Interviewer: The target is a ribosomal protein L7Ae/L30e/S12e/Gadd45 domain-containing protein from Eubacteriales.

Target sequence: MKNPKIDAYIGFAARSRNCLGGFTGVEGAIKSKKAKLVIGDVLLKENTREKLQRMCQMHGVPIIYLEEPGSAAGKHNNLCLAILDHGLAQAIRKAYEAQGVKHDGKDR

Starting minibinder: SSPASKEEIRRLFAQADRKLTSPDQDTTKTKDLLKRLKKALLNHPDIPPSLKGSISRYFDALIDNVDTLTDDDKDFFKDFGDVILD

Structure prediction before any mutation:
């Protein structure tokens, strides 16, 4: 299920020049230590996902997976993004973790 | 001075949204509203300090490009206003 707050933060990153899209751009941002968070599309092919995960692990960059993150950034065909601003990366991670936190009592 | 309330900031967003989507946009008045809104957000206690640089850059880009914004840019501005103070 999409989270409008995360989508808004991604769109905000794109519009504040803090977002790169596409595998080549994301790879470059990871290797140059500019990437503060990487976001992969849940539809990434397994081999591409594994390569992206290894690069993030090697360079100490956090990675999360979302539905259609490229669309949120206005980058429709991009299956991965790099967030270049630490503050935005933290805001997105916080919202992502809050969305995914569950306890045994699952009722509303 | 005292920070603007969330309700005042939401009103500024609504006013700016109307100006941005107006067929006869008054660029000077739209820029003035965007500058007021930028200042109000940067001074609001609920805005994390870590986001202030990005907010400043976003609003500067809006102000610099106010007469060339796409429909997607205008739609995003409305959506951003709905979520930034949640």
């Amino acid at each position: 299920m999409k989270n409008p707050k995360i989508d808004a933060y991604i769109g905000f990153a794109a519009r504040s020049r803090n977002c790169l899209g596409g595998f080549t751009g994301v790879e470059g941002a990871i290797k140059s230590k500019k990437a503060k968070l990487v976001i992969g599309d849940v539809l990434l092919k397994e081999n591409t996902r594994e390569k992206l995960q290894r690069m993030c692990q090697m360079h100490g960059v956090p990675i999360i997976y979302l539905e259609e993150p490229g669309s949120a950034a206005g980058k429709h065909n991009n299956l991965c993004l790099a967030i270049l601003d630490h503050g935005l990366a933290q805001a997105i991670r916080k919202a992502y973790e809050a969305q995914g936190v569950k306890h045994d009592g699952k009722d509303r | 001075s005292s920070p603007a309330s969330k309700e005042e900031i939401r009103r500024l967003f609504a006013q700016a949204d109307r100006k941005l989507t107006s067929p006869d946009q008054d660029t000077t008045k739209t820029k003035d509203l965007l500058k007021r809104l930028k200042k109000a957000l940067l001074n609001h206690p609920d805005i994390p300090p870590s986001l202030k640089g990005s907010i400043s850059r976003y609003f500067d880009a809006l102000i610099d490009n106010v007469d060339t914004l796409t429909d997607d840019d205008k739609d995003f501005f409305k959506d951003f206003g709905d979520v930034i103070l949640d």

All structures and changes in binding discussed here are computed predictions, not measurements.

What does p.Phe76Thr do in the binder's fourth helix?

Designer: It is predicted to bind more weakly. Phe76 lies against the target's Ala8, Gly11, Phe12 and Arg15, whereas the threonine variant has no reliable placement. A small polar side chain probably suits this largely nonpolar patch poorly.

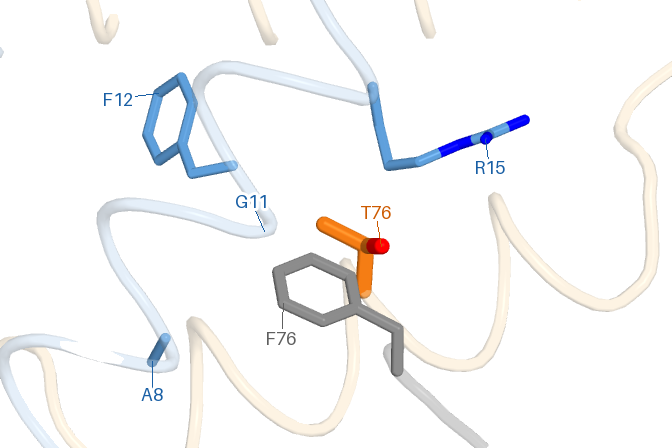
Binder p.Phe76Thr, with the old side chain gray, the new one orange, and target Ala8, Gly11, Phe12 and Arg15 blue. The close-ups each come from a single predicted structure, whose polar contacts are dashed; the text counts only contacts that most of the models share.

Interviewer: And p.Ser54Pro, in the third helix?

Designer: Predicted binding is about the same, so serine stays. Both residues touch target Phe12. Proline trades a hydrogen bond to target Asn18 for contact with Asp85 and Leu88, perhaps an even exchange.

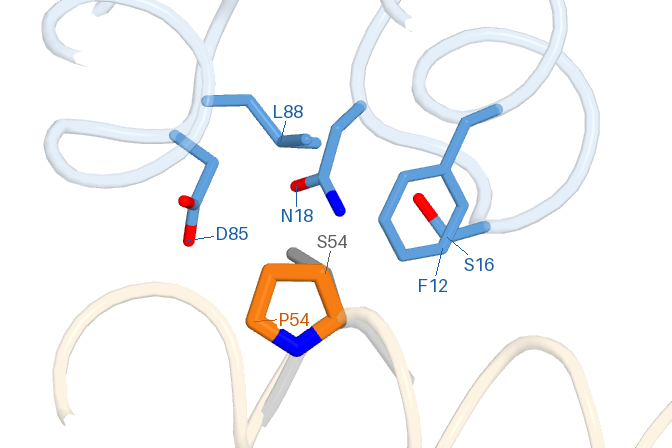
Binder p.Ser54Pro with target Phe12, Asn18, Asp85 and Leu88.

Interviewer: What about p.Ile55Leu, next door?

Designer: The modelled affinity hardly moves, and Ile55 remains. Either hydrophobic isomer rests against target Phe12.

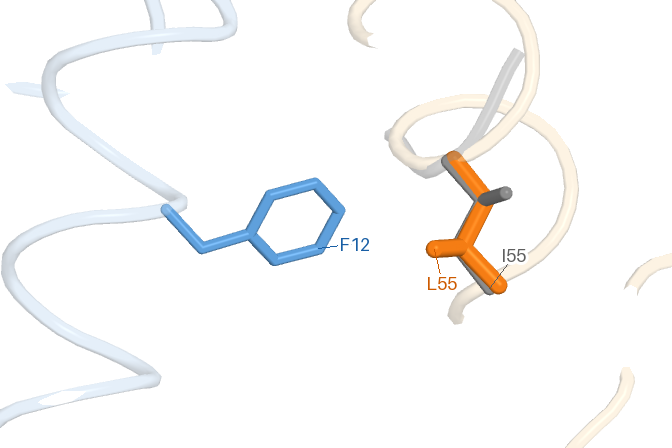
Binder p.Ile55Leu beside target Phe12.

Interviewer: How does p.Asp73Pro fare in the fourth helix?

Designer: Weaker binding is predicted. Asp73 forms a salt bridge with target Arg15, and the variant cannot be placed with confidence. Proline removes the charge and may also disturb the helix; this substitution cannot separate the two effects.

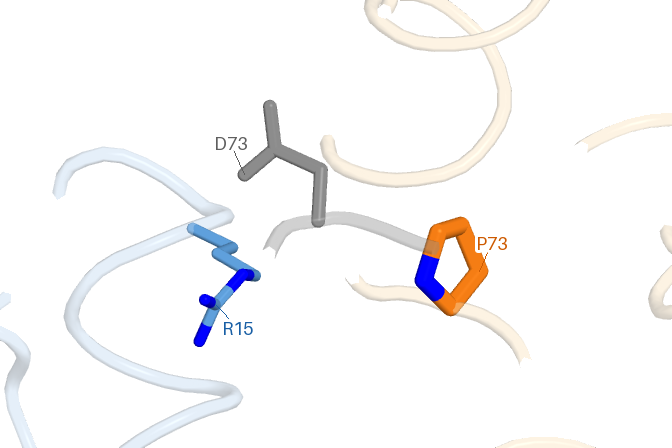
Binder p.Asp73Pro, laid onto the earlier design's pose, with target Arg15.

Interviewer: And p.Ser50Leu, in the third helix?

Designer: No real change is predicted, so it is not kept. Serine grazes target Asp85 and Gly87. Leucine sits against Gly87 more fully, but that peripheral contact seems to add little.

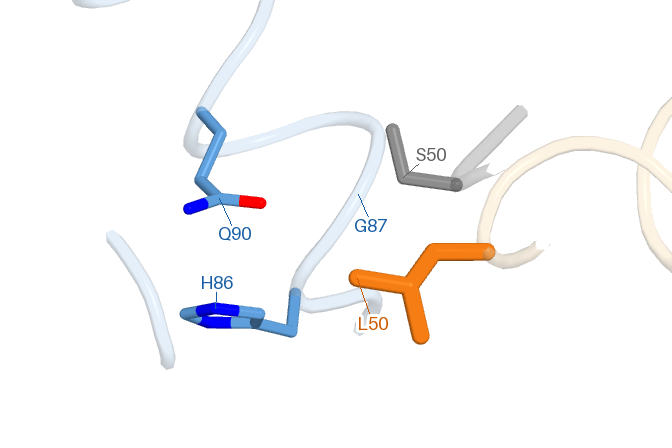
Binder p.Ser50Leu with target His86, Gly87 and Gln90.

Interviewer: What happens with p.Ser54Tyr?

Designer: It is predicted to bind much more weakly. Serine's contacts with target Phe12 and Asn18 give way to an uncertain binding arrangement. The site probably lacks room for an aromatic ring.

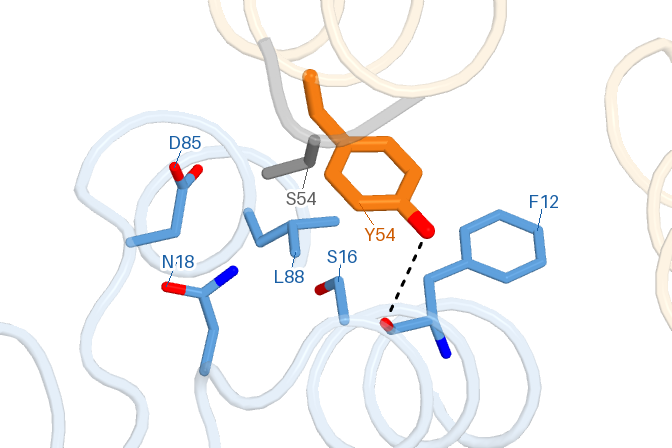
Binder p.Ser54Tyr with target Phe12, Asn18, Asp85 and Leu88.

Interviewer: And p.Leu51Asp, in the same helix?

Designer: Expected binding is far weaker. Leu51 covers target Gly87 and Leu88, and no dependable complex emerges with aspartate. Burying a charge against that nonpolar surface is likely to be costly.

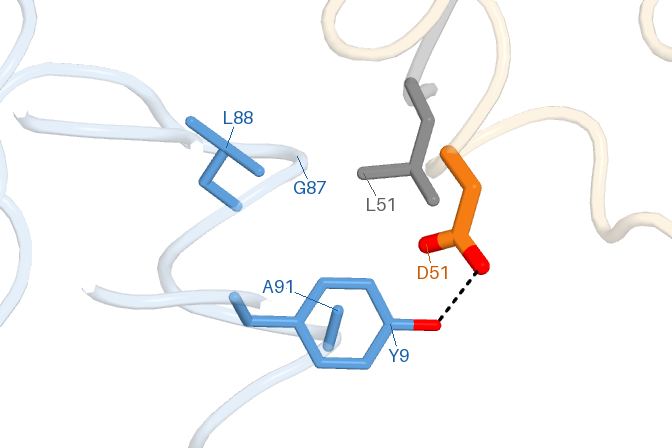
Binder p.Leu51Asp with target Tyr9, Gly87, Leu88 and Ala91.

Interviewer: What does p.Ser54Arg give?

Designer: This variant is also predicted to bind much more weakly, and its placement is unreliable. Although target Asp85 offers an opposite charge nearby, arginine is probably too large for serine's spot beside target Phe12 and Asn18.

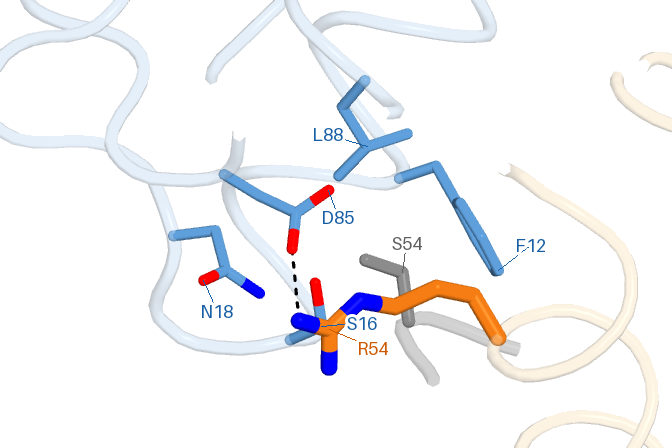
Binder p.Ser54Arg with target Phe12, Asn18, Asp85 and Leu88.

Interviewer: How about p.Arg57Asn, further along the third helix?

Designer: Computed binding is essentially unchanged, and arginine stays. Arg57 donates a hydrogen bond to the backbone of target Ser16, which asparagine only brushes, so that bond appears dispensable.

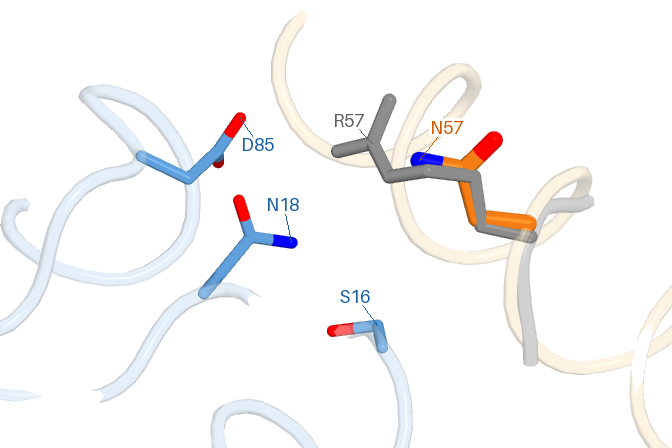
Binder p.Arg57Asn with target Ser16, Asn18 and Asp85.

Interviewer: And p.Arg57Lys?

Designer: The prediction is again level with the working design, which stands. Lysine loses the hydrogen bond and skims target Ser16 and Asn18. Elsewhere, binder Leu51 reaches target Ala91 and binder Asp86 gains a backbone hydrogen bond to target Lys5, without net benefit.

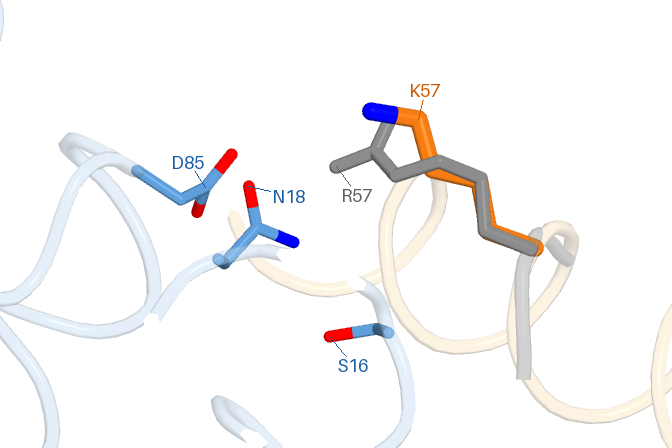
Binder p.Arg57Lys with target Ser16, Asn18 and Asp85.

Interviewer: What comes of p.Phe76Val?

Designer: It is predicted to bind about as tightly, so Phe76 stays. Valine still meets target Gly11 and Arg15 but no longer Ala8 or Phe12. Since valine and threonine are similar in shape, threonine's setback probably reflects its polar hydroxyl more than its size.

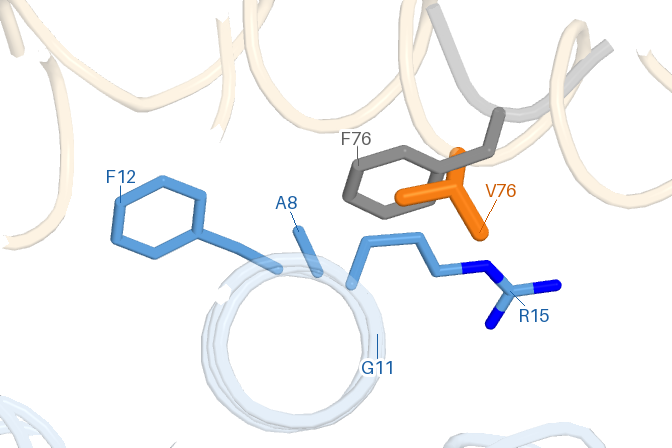
Binder p.Phe76Val with target Ala8, Gly11, Phe12 and Arg15.

Interviewer: And p.Leu51Ser?

Designer: That one is predicted to bind more weakly, with no trustworthy bound position. Like aspartate, serine presumably cannot replace leucine's hydrophobic contact with target Gly87 and Leu88, though being uncharged may soften the penalty.

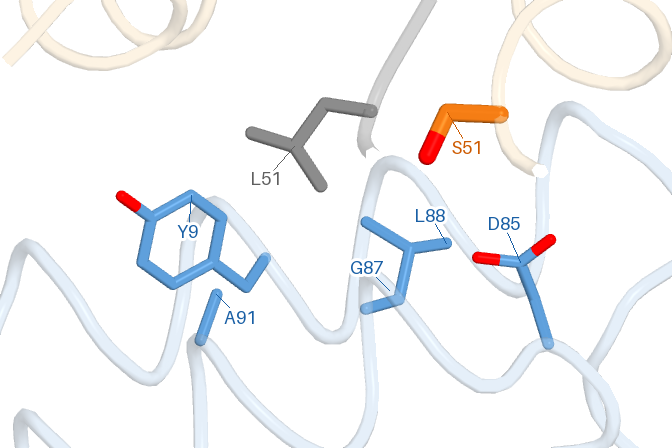
Binder p.Leu51Ser with target Tyr9, Gly87, Leu88 and Ala91.

Interviewer: What about p.Ala61Ile, in the third helix?

Designer: It is predicted to bind much more tightly and becomes the working design. Alanine makes no consistent contact, while isoleucine reaches target Ser16 and Arg17. The larger hydrophobic side chain seems to fill unused space and extend the interface.

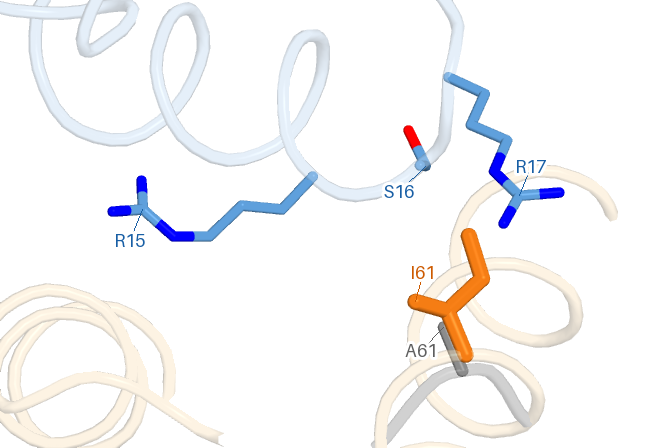
Binder p.Ala61Ile with target Arg15, Ser16 and Arg17.

Interviewer: On that background, what does p.Arg57Pro do?

Designer: Much weaker binding is predicted, so Arg57 stays. Proline touches target Ser16 without the hydrogen bond, and binder Leu51 loses contact with target Gly87. Asparagine and lysine give up that bond harmlessly in the starting design, so helix distortion is the likelier cause.

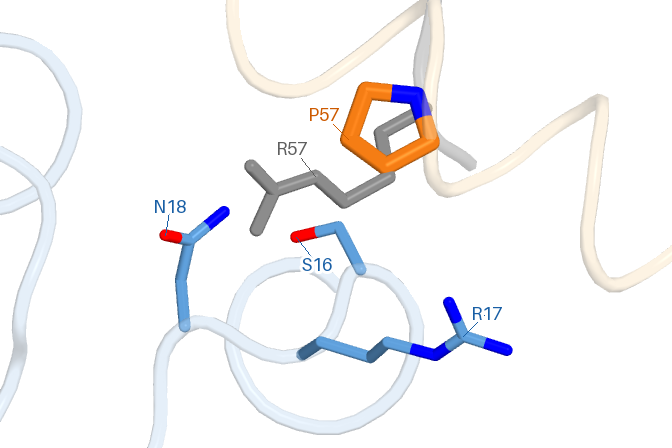
Binder p.Arg57Pro with target Ser16, Arg17 and Asn18.

Interviewer: And p.Ser50Asn?

Designer: Predicted affinity holds steady, and Ser50 remains. Serine here just skirts target Asp85, Gly87 and Gln90, while asparagine leans on Gly87 and hydrogen-bonds to Gln90. At the rim, such a bond may merely replace one with water.

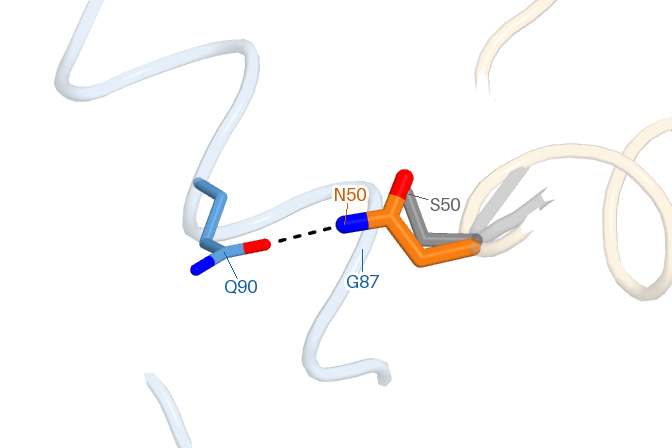
Binder p.Ser50Asn with target Gly87 and Gln90.

Interviewer: How does p.Ser54Pro fare in this working design?

Designer: It is predicted to bind more tightly and is carried forward. Serine here touches target Phe12 and Leu88 and hydrogen-bonds to Asn18 and Asp85. Proline gives up those bonds and nestles against Phe12, Asp85 and Leu88, where its compact ring seems to fit. The same substitution is neutral alongside binder Ala61, so the benefit appears to depend on Ile61, though the contacts do not explain why.

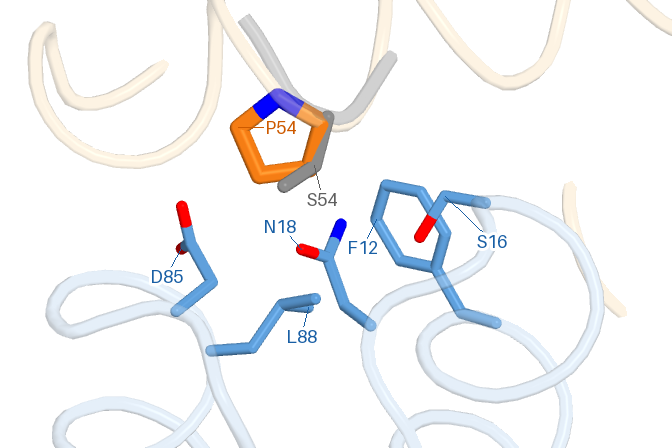
Binder p.Ser54Pro with target Phe12, Asn18, Asp85 and Leu88.

Interviewer: What about p.Val83Leu, in the fourth helix?

Designer: Tighter binding is predicted, and it joins the working design. Valine contacts target Ala8 and Tyr9; leucine keeps both and adds Lys5. Its longer reach probably buries more of that target helix.

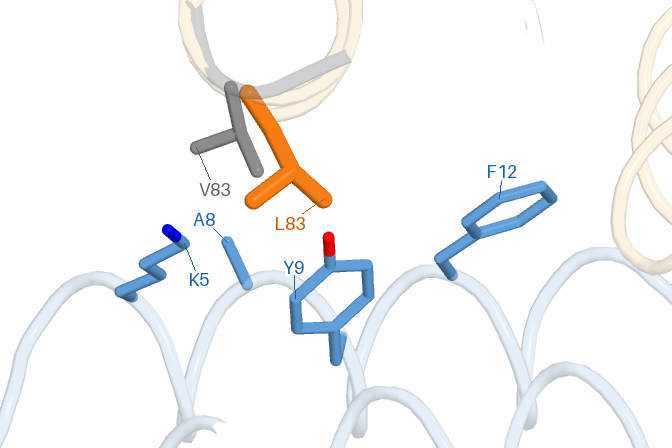
Binder p.Val83Leu with target Lys5, Ala8, Tyr9 and Phe12.

Interviewer: And p.Ile61Leu?

Designer: Modelled binding is comparable, so Ile61 stays. Both side chains lie against target Ser16 and Arg17, suggesting that hydrophobic bulk matters more here than branching.

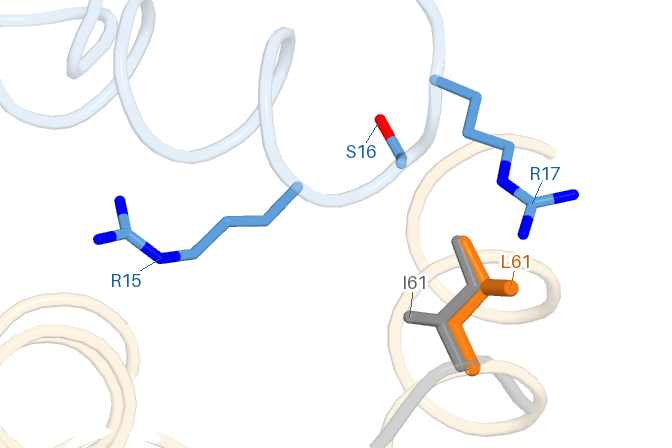
Binder p.Ile61Leu with target Arg15, Ser16 and Arg17.

Interviewer: What does p.Tyr58Asp do in the third helix?

Designer: It is predicted to bind far more weakly and is dropped. Tyr58 presses against target Phe12 and Arg15, while the aspartate variant finds no convincing placement. A short, charged group probably cannot replace the ring's broad surface, even near an arginine.

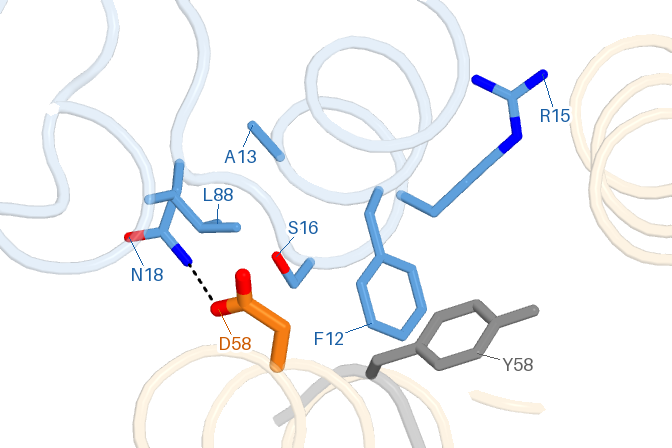
Binder p.Tyr58Asp with target Phe12, Arg15, Ser16 and Leu88.

Interviewer: Which design comes out best overall?

Designer: The one carrying p.Ser54Pro + p.Ala61Ile + p.Val83Leu. It is predicted to bind much more tightly than the starting design, with a confidently modelled interface.

Final sequence: SSPASKEEIRRLFAQADRKLTSPDQDTTKTKDLLKRLKKALLNHPDIPPSLKGPISRYFDILIDNVDTLTDDDKDFFKDFGDLILD

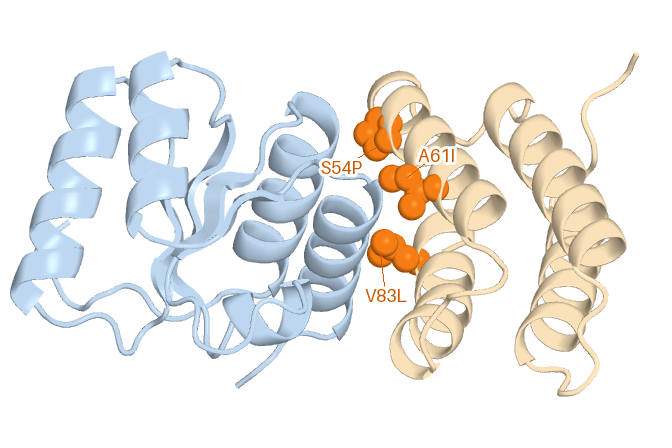
The final complex, with the target pale blue, the binder pale orange and side chains that differ from the start as orange spheres.

Interviewer: What does this target want from a binder?

Designer: The predictions favor a largely hydrophobic face, built from two helices, around target Phe12. The binder supplies it through Pro54, Ile55, Tyr58, Phe76 and Phe80, although Phe80 is untested. Position 54 suits a compact residue, 55 accepts isoleucine or leucine, 58 favors its aromatic ring over aspartate, and 76 can shrink to nonpolar valine.

Around that core, they favor binder Leu51 against target Gly87 and Leu88, isoleucine or leucine at 61 against target Ser16 and Arg17, and binder Leu83 along target Lys5, Ala8 and Tyr9. Binder Asp73 provides a charged partner for target Arg15. Binder positions 50 and 57 are more permissive, and gaining or losing a hydrogen bond there seems to matter little.

The predictions argue against aspartate or serine at 51, bulky residues at 54, aspartate at 58 and threonine at 76. Proline needs judging site by site: it is favored at 54 once Ile61 is present, but disfavored at 57 and 73.